# Substitutions in a nanobody against a UPF0147 family protein

The starting nanobody sat against a helical face of its target, a UPF0147 family protein from the DPANN group, using all three CDR loops and part of its framework. Every structure and outcome here was computed, and nothing was measured.

Target sequence: MPEAIQDVVELLAQIETDFSVPKNIRIRVRNAIDVLEDDSGSLLAVKADKALEELEAVSNDSNLPTYTRTQIWHIVSLLESNK

Starting nanobody: QVQLVESGGGLVQAGGSLRLSCAASGNLSGYYIVGWYRQTPGSQRELVATILRTRGNYAGNTNYVDSVKGRFTISGDNAKNTVYLQMSSLKPEDTAVYYCNLNNIDRDVNEISLYWGQGTQVTVSS

Predicted starting complex, target first:
């Protein structure tokens, strides 16, 4: 797994364990991590697009803390740049 | 603990330029996000630009609010633990107190680490 994608997973893991973040959001973050870590042979671009779908739903949630929204913005940017 | 000190604000004519600095000291993790926000009296702080710092030093991982794209550039100097906001083509509506924010991200410590500087005034006269 490329270094940039490892960084994406590490950043997402911080959000998943942040109990100030609503549980429904932490579940979507876990889904994104699981897709990115999938070893089934899918192309990185395919896995990244699936993860981005989960993260887009996160970005639209009005209950997301401001600092978390900034984290998601950068994670999305990093993921888009390295797929 | 992380401490942030902003500098570089001042009075400038419309069309002019300024460079803001945010110097960080303390225990920085391998991942942190530095952001510039601005605030006018009676309003909430508005995001301006953010930069992600990682072990990989992804210099292009920056984001901007639409109103400053093409005019402002956020950058970092790892040797000085300093983040800059280069502001060009300044407009009177850019007048605000500019604040540096640092979100220190550590996977091994399940705690939120958010830090703010004291702010630096930018005034753009017409």
């Amino acid at each position: 797994m490329p270094e940039a994608i490892q960084d994406v997973v590490e950043l997402l893991a911080q959000i998943e364990t942040d109990f100030s973040v609503p549980k429904n959001i932490r579940i979507r973050v876990r889904n994104a991590i699981d897709v990115l870590e999938d070893d089934s042979g899918s192309l990185l671009a395919v896995k990244a697009d699936k993860a981005l779908e989960e993260l887009e739903a996160v970005s639209n949630d009005s209950n997301l803390p401001t600092y978390t929204r900034t984290q998601i913005w950068h994670i999305v940017s990093l993921l888009e740049s390295n797929k | 603990q992380v401490q942030l000190v902003e500098s570089g604000g001042g009075l400038v004519q419309a069309g002019g330029s300024l460079r803001l600095s945010c110097a960080a000291s303390g225990n920085l993790s391998g991942y942190y996000i530095v952001g510039w926000y601005r605030q006018t009296p009676g309003s909430q702080r508005e995001l301006v630009a953010t930069i992600l710092r990682t072990r990989g030093n992804y210099a292009g991982n920056t984001n901007y609010v639409d109103s400053v794209k093409g005019r402002f550039t956020i950058s970092g100097d790892n040797a000085k633990n300093t983040v800059y906001l280069q502001m060009s083509s300044l407009k009177p509506e850019d007048t605000a107190v500019y604040y540096c924010n640092l979100n220190n991200i550590d996977r091994d410590v399940n705690e939120i680490s958010l830090y703010w500087g004291q702010g630096t005034q930018v005034t753009v006269s017409s």

Numbering is sequential along each chain, and residues belong to the nanobody unless marked as the target's.

Tyr31, Arg55 and Ile105 met the helix carrying target Asp7, Glu10, Leu11 and Gln14. Ile33, Thr50, Leu52, Asn61 and Asn63 surrounded target His74, Leu47 covered target Trp73, and CDR3 reached target Tyr67 and Gln71. Each round modified the reference, the best design so far.

## Round 1: p.Tyr31Val/p.Ile33Lys/p.Ile51Val

Tyr31 hydrogen-bonded to target Asp7 and Glu10, Ile33 lay against target Thr70, Gln71 and His74, and Ile51 grazed that histidine. Predicted binding was reduced. The variant could not be placed reliably, perhaps because valine lacked tyrosine's hydroxyl or lysine buried a charge.

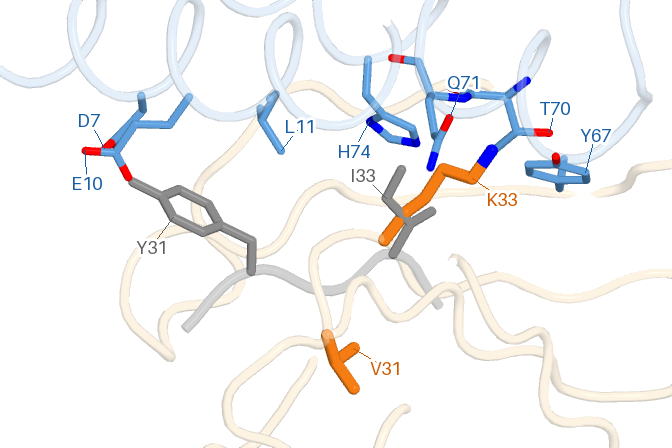
Substitutions p.Ile33Lys/p.Tyr31Val overlaid on the reference pose, with old side chains gray, new ones orange, and target residues including Asp7, Glu10 and His74 blue. In every panel, a dashed line is a polar contact in that particular model; the discussion ignores those that don't recur across predictions.

## Round 2: p.Ile33Asn/p.Ile51Leu/p.Arg55His

Both isoleucines bordered target His74, while Arg55 formed salt bridges with target Asp7 and Glu10. Predicted affinity fell, and no dependable pose emerged. Asparagine probably packed less well, and mostly neutral histidine would pair poorly with acids.

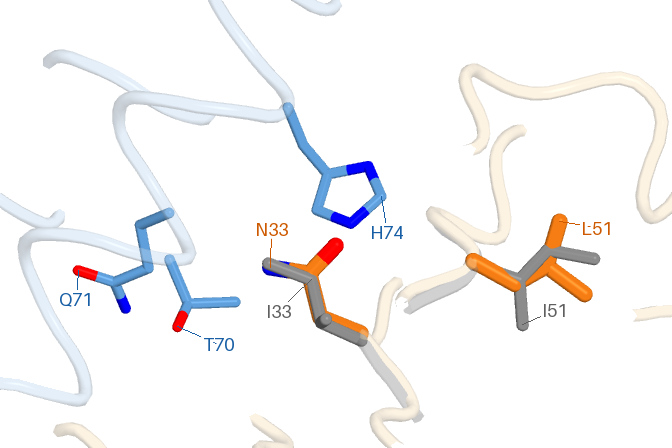
Overlay of p.Ile33Asn/p.Ile51Leu near target Thr70, Gln71 and His74.

## Round 3: p.Leu52Trp/p.Gly56Ile

Leu52 rested against target Leu11 and His74; Gly56 had no lasting partner. The modelled interaction got weaker, with uncertain geometry. Tryptophan may have been too bulky, or replacing glycine may have strained CDR2.

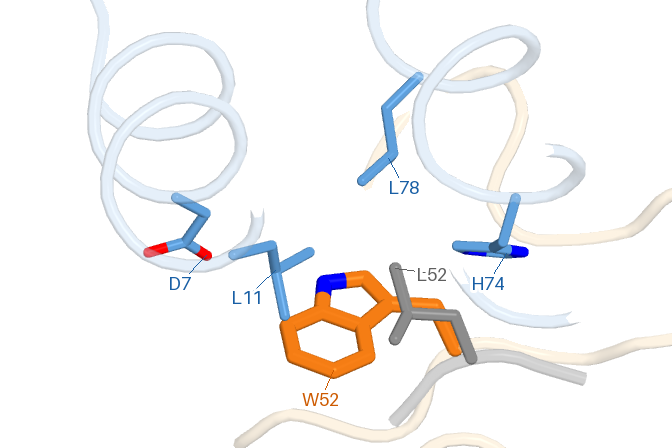
Substitution p.Leu52Trp beside target Leu11, His74 and Leu78.

## Round 4: p.Ile33Asn/p.Arg55Asn

Ile33 contacted target Thr70, Gln71 and His74, and Arg55 paired with target Asp7 and Glu10. The combination was predicted to be harmful. Its placement was unresolved, plausibly because a hydrophobic contact and a complementary charge were removed together.

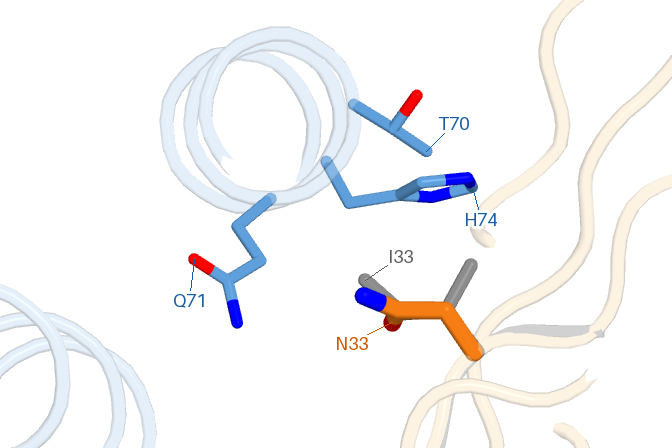
Overlay of p.Ile33Asn near target Thr70, Gln71 and His74.

## Round 5: p.Leu52Phe/p.Asp106Asn

Leu52 touched target Leu11 and His74, while Asp106 skimmed target Gln14. Predicted binding was weaker, without a trustworthy pose. This second aromatic at position 52 suggested limited room, although neither was tested alone.

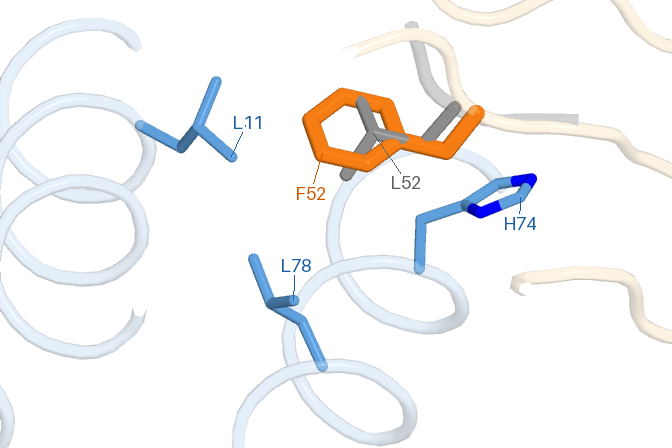
Substitution p.Leu52Phe beside target Leu11, His74 and Leu78.

## Round 6: p.Gly30Arg/p.Arg55Lys

Gly30 made no persistent contact, whereas Arg55 bridged to target Asp7 and Glu10. Predicted affinity rose, and this variant became the reference.

Arg30 took over both salt bridges, and Lys55 lay against target Glu3. Leu52 lost target Leu11, and Ile112 lost target Asp18. CDR1 may have offered a better approach to the acidic patch, though the two substitutions' contributions could not be separated.

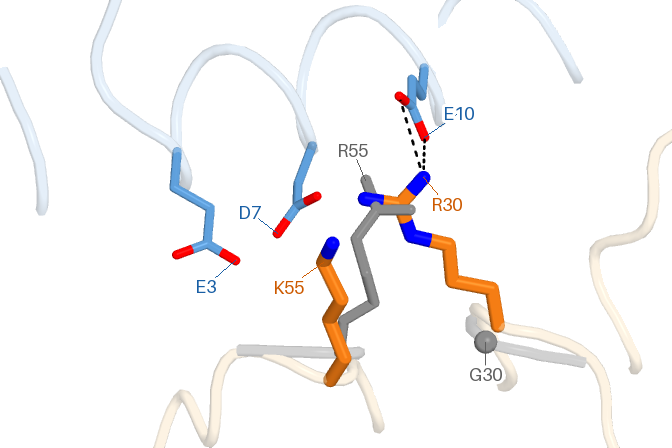
Substitutions p.Arg55Lys/p.Gly30Arg with target Glu3, Asp7 and Glu10.

## Round 7: p.Tyr31Lys/p.Ile105Val

Tyr31 engaged target Asp7, Glu10 and Leu11; Ile105 touched target Leu11, Gln14 and Gln71. Predicted binding was greatly reduced, and the new contacts could not be established. Lysine's charge may have been a poor replacement for a ring that both packed and hydrogen-bonded, while valine offered less reach.

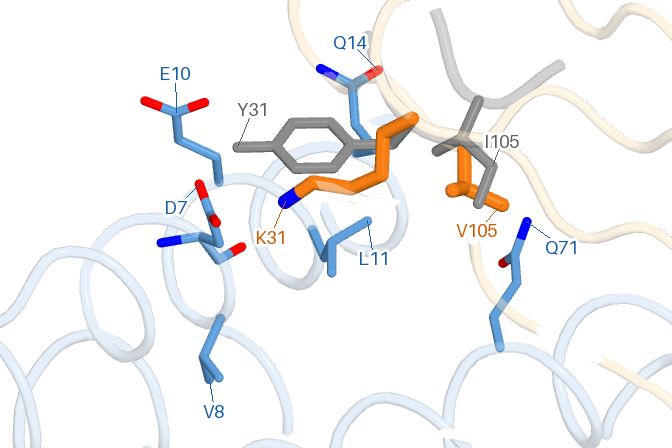
Overlay of p.Tyr31Lys/p.Ile105Val near target Asp7, Glu10, Leu11 and Gln14.

## Round 8: p.Arg30Leu/p.Tyr31Val/p.Thr50Asp

Arg30 and Tyr31 held target Asp7 and Glu10, and Thr50 hydrogen-bonded to target His74. The modelled interaction got much weaker, leaving no credible pose. A likely contributor was that neither leucine nor valine could bond with the acids.

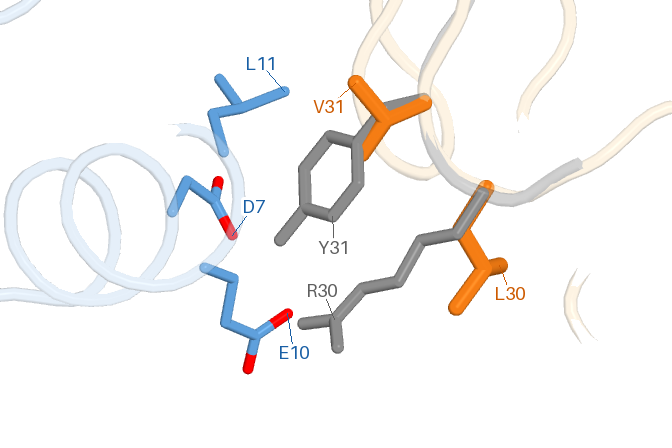
Overlay of p.Tyr31Val/p.Arg30Leu near target Asp7, Glu10 and Leu11.

## Round 9: p.Leu52Trp/p.Tyr58Phe

Leu52 leaned on target His74; Tyr58 had no consistent partner. Predicted affinity fell sharply. Placement was again uncertain, in keeping with crowding at position 52, though the lost hydroxyl might also have mattered.

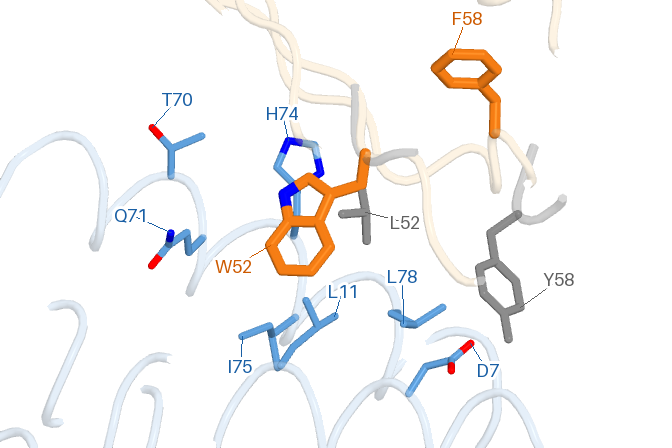
Overlay of p.Leu52Trp/p.Tyr58Phe near target Asp7, His74 and Leu78.

## Round 10: p.Arg30Glu/p.Asn103Leu

Arg30 paired with target Asp7 and Glu10, and Asn103 hydrogen-bonded to target Gln71. Predicted binding was far weaker, with no reliable arrangement. Glutamate probably repelled the acids, and leucine could not supply the hydrogen bond.

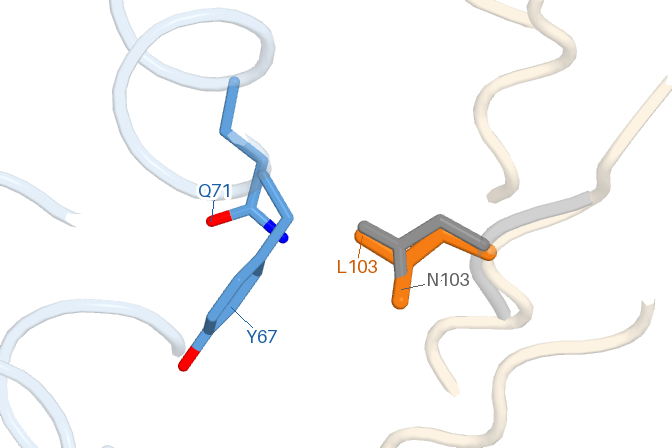
Overlay of p.Asn103Leu near target Tyr67 and Gln71.

## Round 11: p.Ile33Val/p.Thr54Asn/p.Tyr58Lys

Ile33 met target Thr70, Gln71 and His74, Thr54 brushed target Asp7, and Tyr58 lacked a stable contact. The set was predicted to be very harmful. The pose was unresolved, and the old contacts did not readily explain so large a loss.

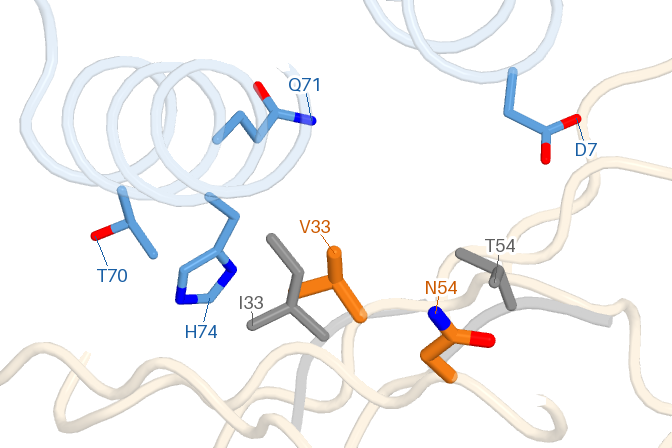
Substitutions p.Ile33Val/p.Thr54Asn with target Asp7, Thr70, Gln71 and His74.

## Round 12: p.Asn103Gln/p.Arg107Lys/p.Ile112Val

Asn103 hydrogen-bonded to target Gln71, as did Arg107's backbone to target Gln14; Ile112 had no regular partner. Predicted binding was improved, making this the reference.

Gln103 hydrogen-bonded to target Thr70, Gln71 and the backbone of target Tyr67, against which both it and Val112 packed. Lys107 only grazed target Glu10 and Gln14. Leu47 regained target Trp73, while Ile33 lost target Thr70. Glutamine's extra methylene plausibly brought its amide to more partners, although its effect was not isolated.

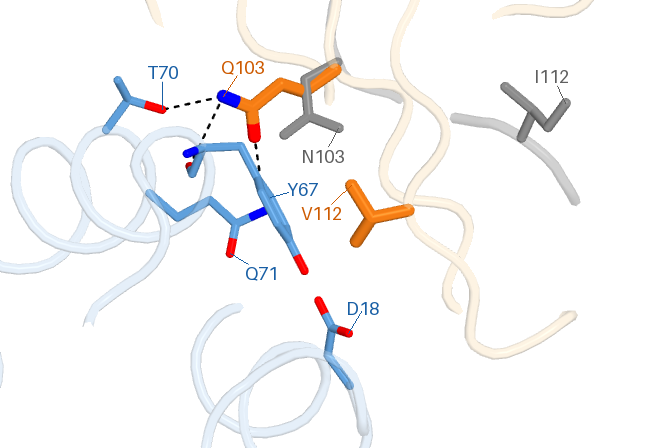
Substitutions p.Asn103Gln/p.Ile112Val with target Tyr67, Thr70 and Gln71.

## Round 13: p.Leu52Pro/p.Asn110Leu

Leu52 touched target His74 and Leu78, and Asn110 hydrogen-bonded to target Thr17. Predicted affinity fell steeply, and the variant found no convincing position. Proline may have distorted CDR2, while leucine removed a hydrogen-bonding side chain.

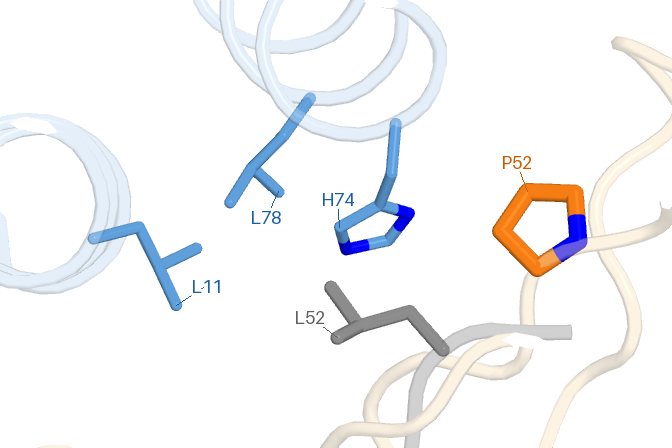
Substitution p.Leu52Pro beside target Leu11, His74 and Leu78.

## Round 14: p.Thr54Leu/p.Lys107Tyr/p.Leu114His

Thr54 had no sustained contact, Lys107 skimmed target Glu10 and Gln14, and Leu114 rested on target Tyr67. The modelled interaction got far weaker.

Leu54 met target Asp7, Tyr107 lay against target Glu10 and Gln14, and His114 stayed on target Tyr67. However, Arg30 lost its salt bridge to target Asp7, Ile105 left target Gln71, and Val112 left target Tyr67. These indirect losses may have outweighed the new packing.

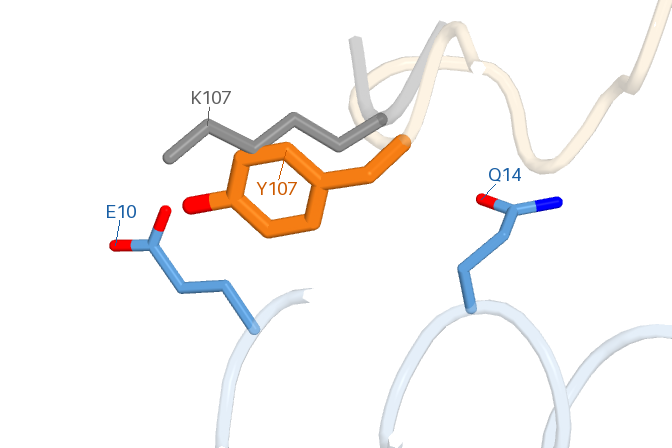
Substitution p.Lys107Tyr beside target Glu10 and Gln14.

## Round 15: p.Ile33Asn/p.Gln103Leu/p.Val112Ile

Ile33 contacted target Gln71 and His74, Gln103 bonded to target Tyr67, Thr70 and Gln71, and Val112 touched that tyrosine. Predicted binding was sharply reduced, with placement in doubt. Making a packing position polar and a hydrogen-bonding position nonpolar probably mismatched both.

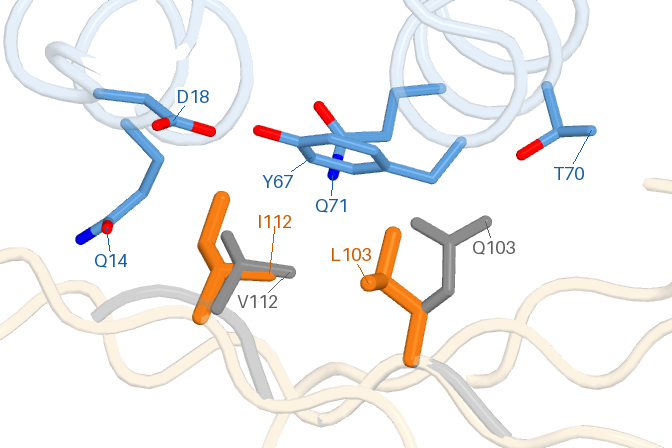
Overlay of p.Gln103Leu/p.Val112Ile near target Tyr67, Thr70 and Gln71.

## Round 16: p.Thr50Leu/p.Glu111Gly

Thr50 sat against target Thr70 and hydrogen-bonded to target His74; Glu111 brushed target Gln14. The pair was predicted to be strongly harmful, and no clear pose remained. Like aspartate earlier, leucine may have fitted poorly where a small, neutral hydroxyl had served; glycine could also have loosened CDR3.

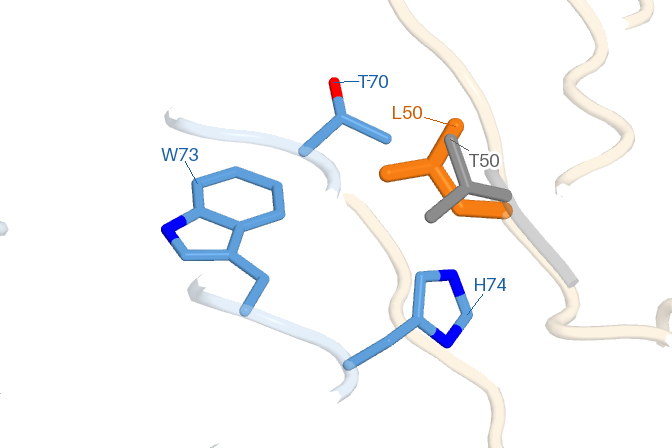
Substitution p.Thr50Leu beside target Thr70, Trp73 and His74.

## Round 17: p.Ile33Asn/p.Lys107Asp/p.Val112Ile

Ile33 met target Gln71 and His74, Lys107 grazed target Glu10 and Gln14, and Val112 contacted target Tyr67. Predicted binding was much weaker, and the geometry was unreliable. Aspartate may have repelled target Glu10, compounding poorer packing at position 33.

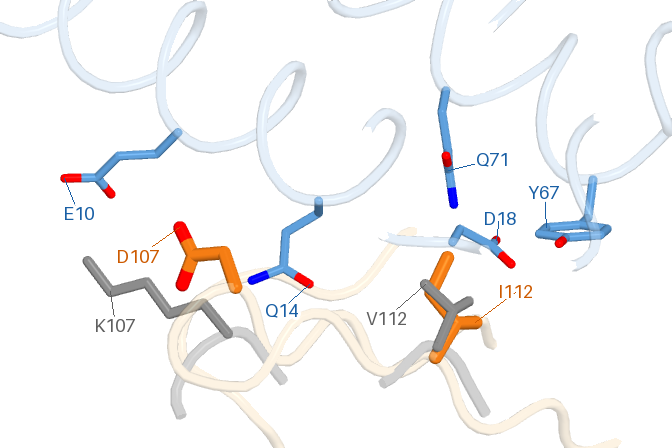
Overlay of p.Val112Ile/p.Lys107Asp near target Glu10, Gln14 and Tyr67.

## Round 18: p.Thr54Leu/p.Lys107Arg

Thr54 lacked a lasting partner, and Lys107 lightly contacted target Glu10 and Gln14. The modelled interaction got stronger, and the variant became the reference.

Leu54 rested on target Leu78. The restored Arg107 formed a salt bridge with target Glu10, hydrogen-bonded to its backbone and to target Gln14, and lay along target Ala13 and Gln14. Arg30 and Tyr31 gave up their bonds to target Glu10, and Tyr58 lost one to target Asp7. Because Leu54 also appeared in round 14, it could not guarantee a gain; arginine's ability to bond in several directions probably contributed.

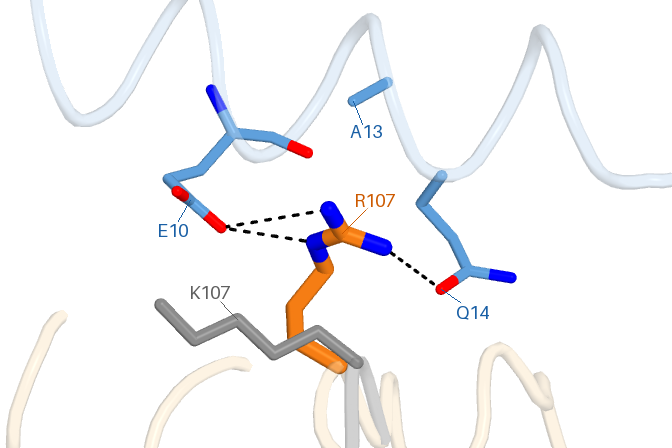
Substitution p.Lys107Arg beside target Glu10, Ala13 and Gln14.

## Round 19: p.Tyr31Arg/p.Leu54Ile/p.Ile105Ser

Tyr31 covered target Asp7, Glu10 and Leu11, Leu54 touched target Leu78, and Ile105 met target Leu11 and Gln14. Predicted affinity fell greatly, without a dependable pose. Arginine and serine probably stripped hydrophobic cover from target Leu11.

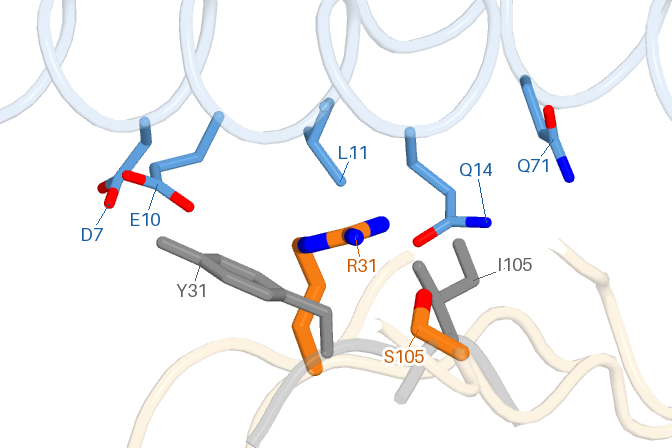
Overlay of p.Tyr31Arg/p.Ile105Ser near target Asp7, Glu10, Leu11 and Gln14.

## The final design

The best design came from round 18 and carried p.Gly30Arg/p.Thr54Leu/p.Arg55Lys/p.Asn103Gln/p.Ile112Val. Its predicted binding was far stronger than the starting design's, although confidence in the modelled interface was only moderate.

Final nanobody: QVQLVESGGGLVQAGGSLRLSCAASGNLSRYYIVGWYRQTPGSQRELVATILRLKGNYAGNTNYVDSVKGRFTISGDNAKNTVYLQMSSLKPEDTAVYYCNLQNIDRDVNEVSLYWGQGTQVTVSS

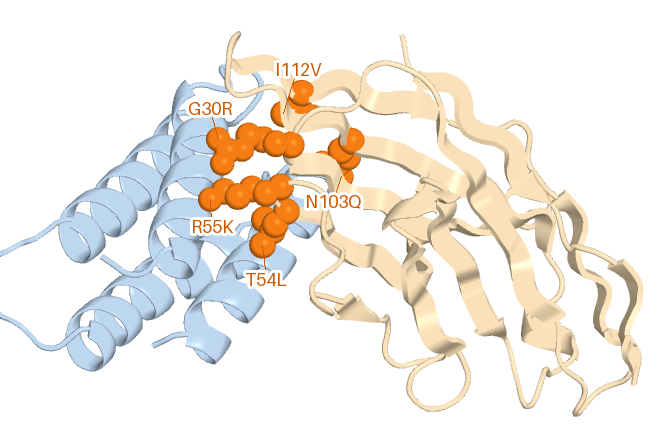
The final complex, with the target pale blue, the nanobody pale orange, and side chains differing from the start as orange spheres.

## What this target wants from a binder

Because substitutions always came in groups, these preferences are inferences. Near target Asp7 and Glu10, the predictions favored positive charge, finally supplied by Lys55 and Arg107 and earlier by Arg30. Beside those charges, they favored aromatic Tyr31 and aliphatic Ile105 covering target Leu11.

Around target His74, they favored aliphatic Ile33 and Leu52 with small, polar Thr50, supported by Asn61 and Asn63, which were never varied. Gln103 provided a long amide for target Tyr67, Thr70 and Gln71. Hydrophobic side chains completed the interface: Val112 and Leu114 on target Tyr67, Leu47 on target Trp73, and Leu54 on target Leu78.

The predictions argued against acids at nanobody positions 30 and 107, aromatics or proline at 52, aspartate or leucine at 50, leucine at 103, and replacing Tyr31 or Ile33.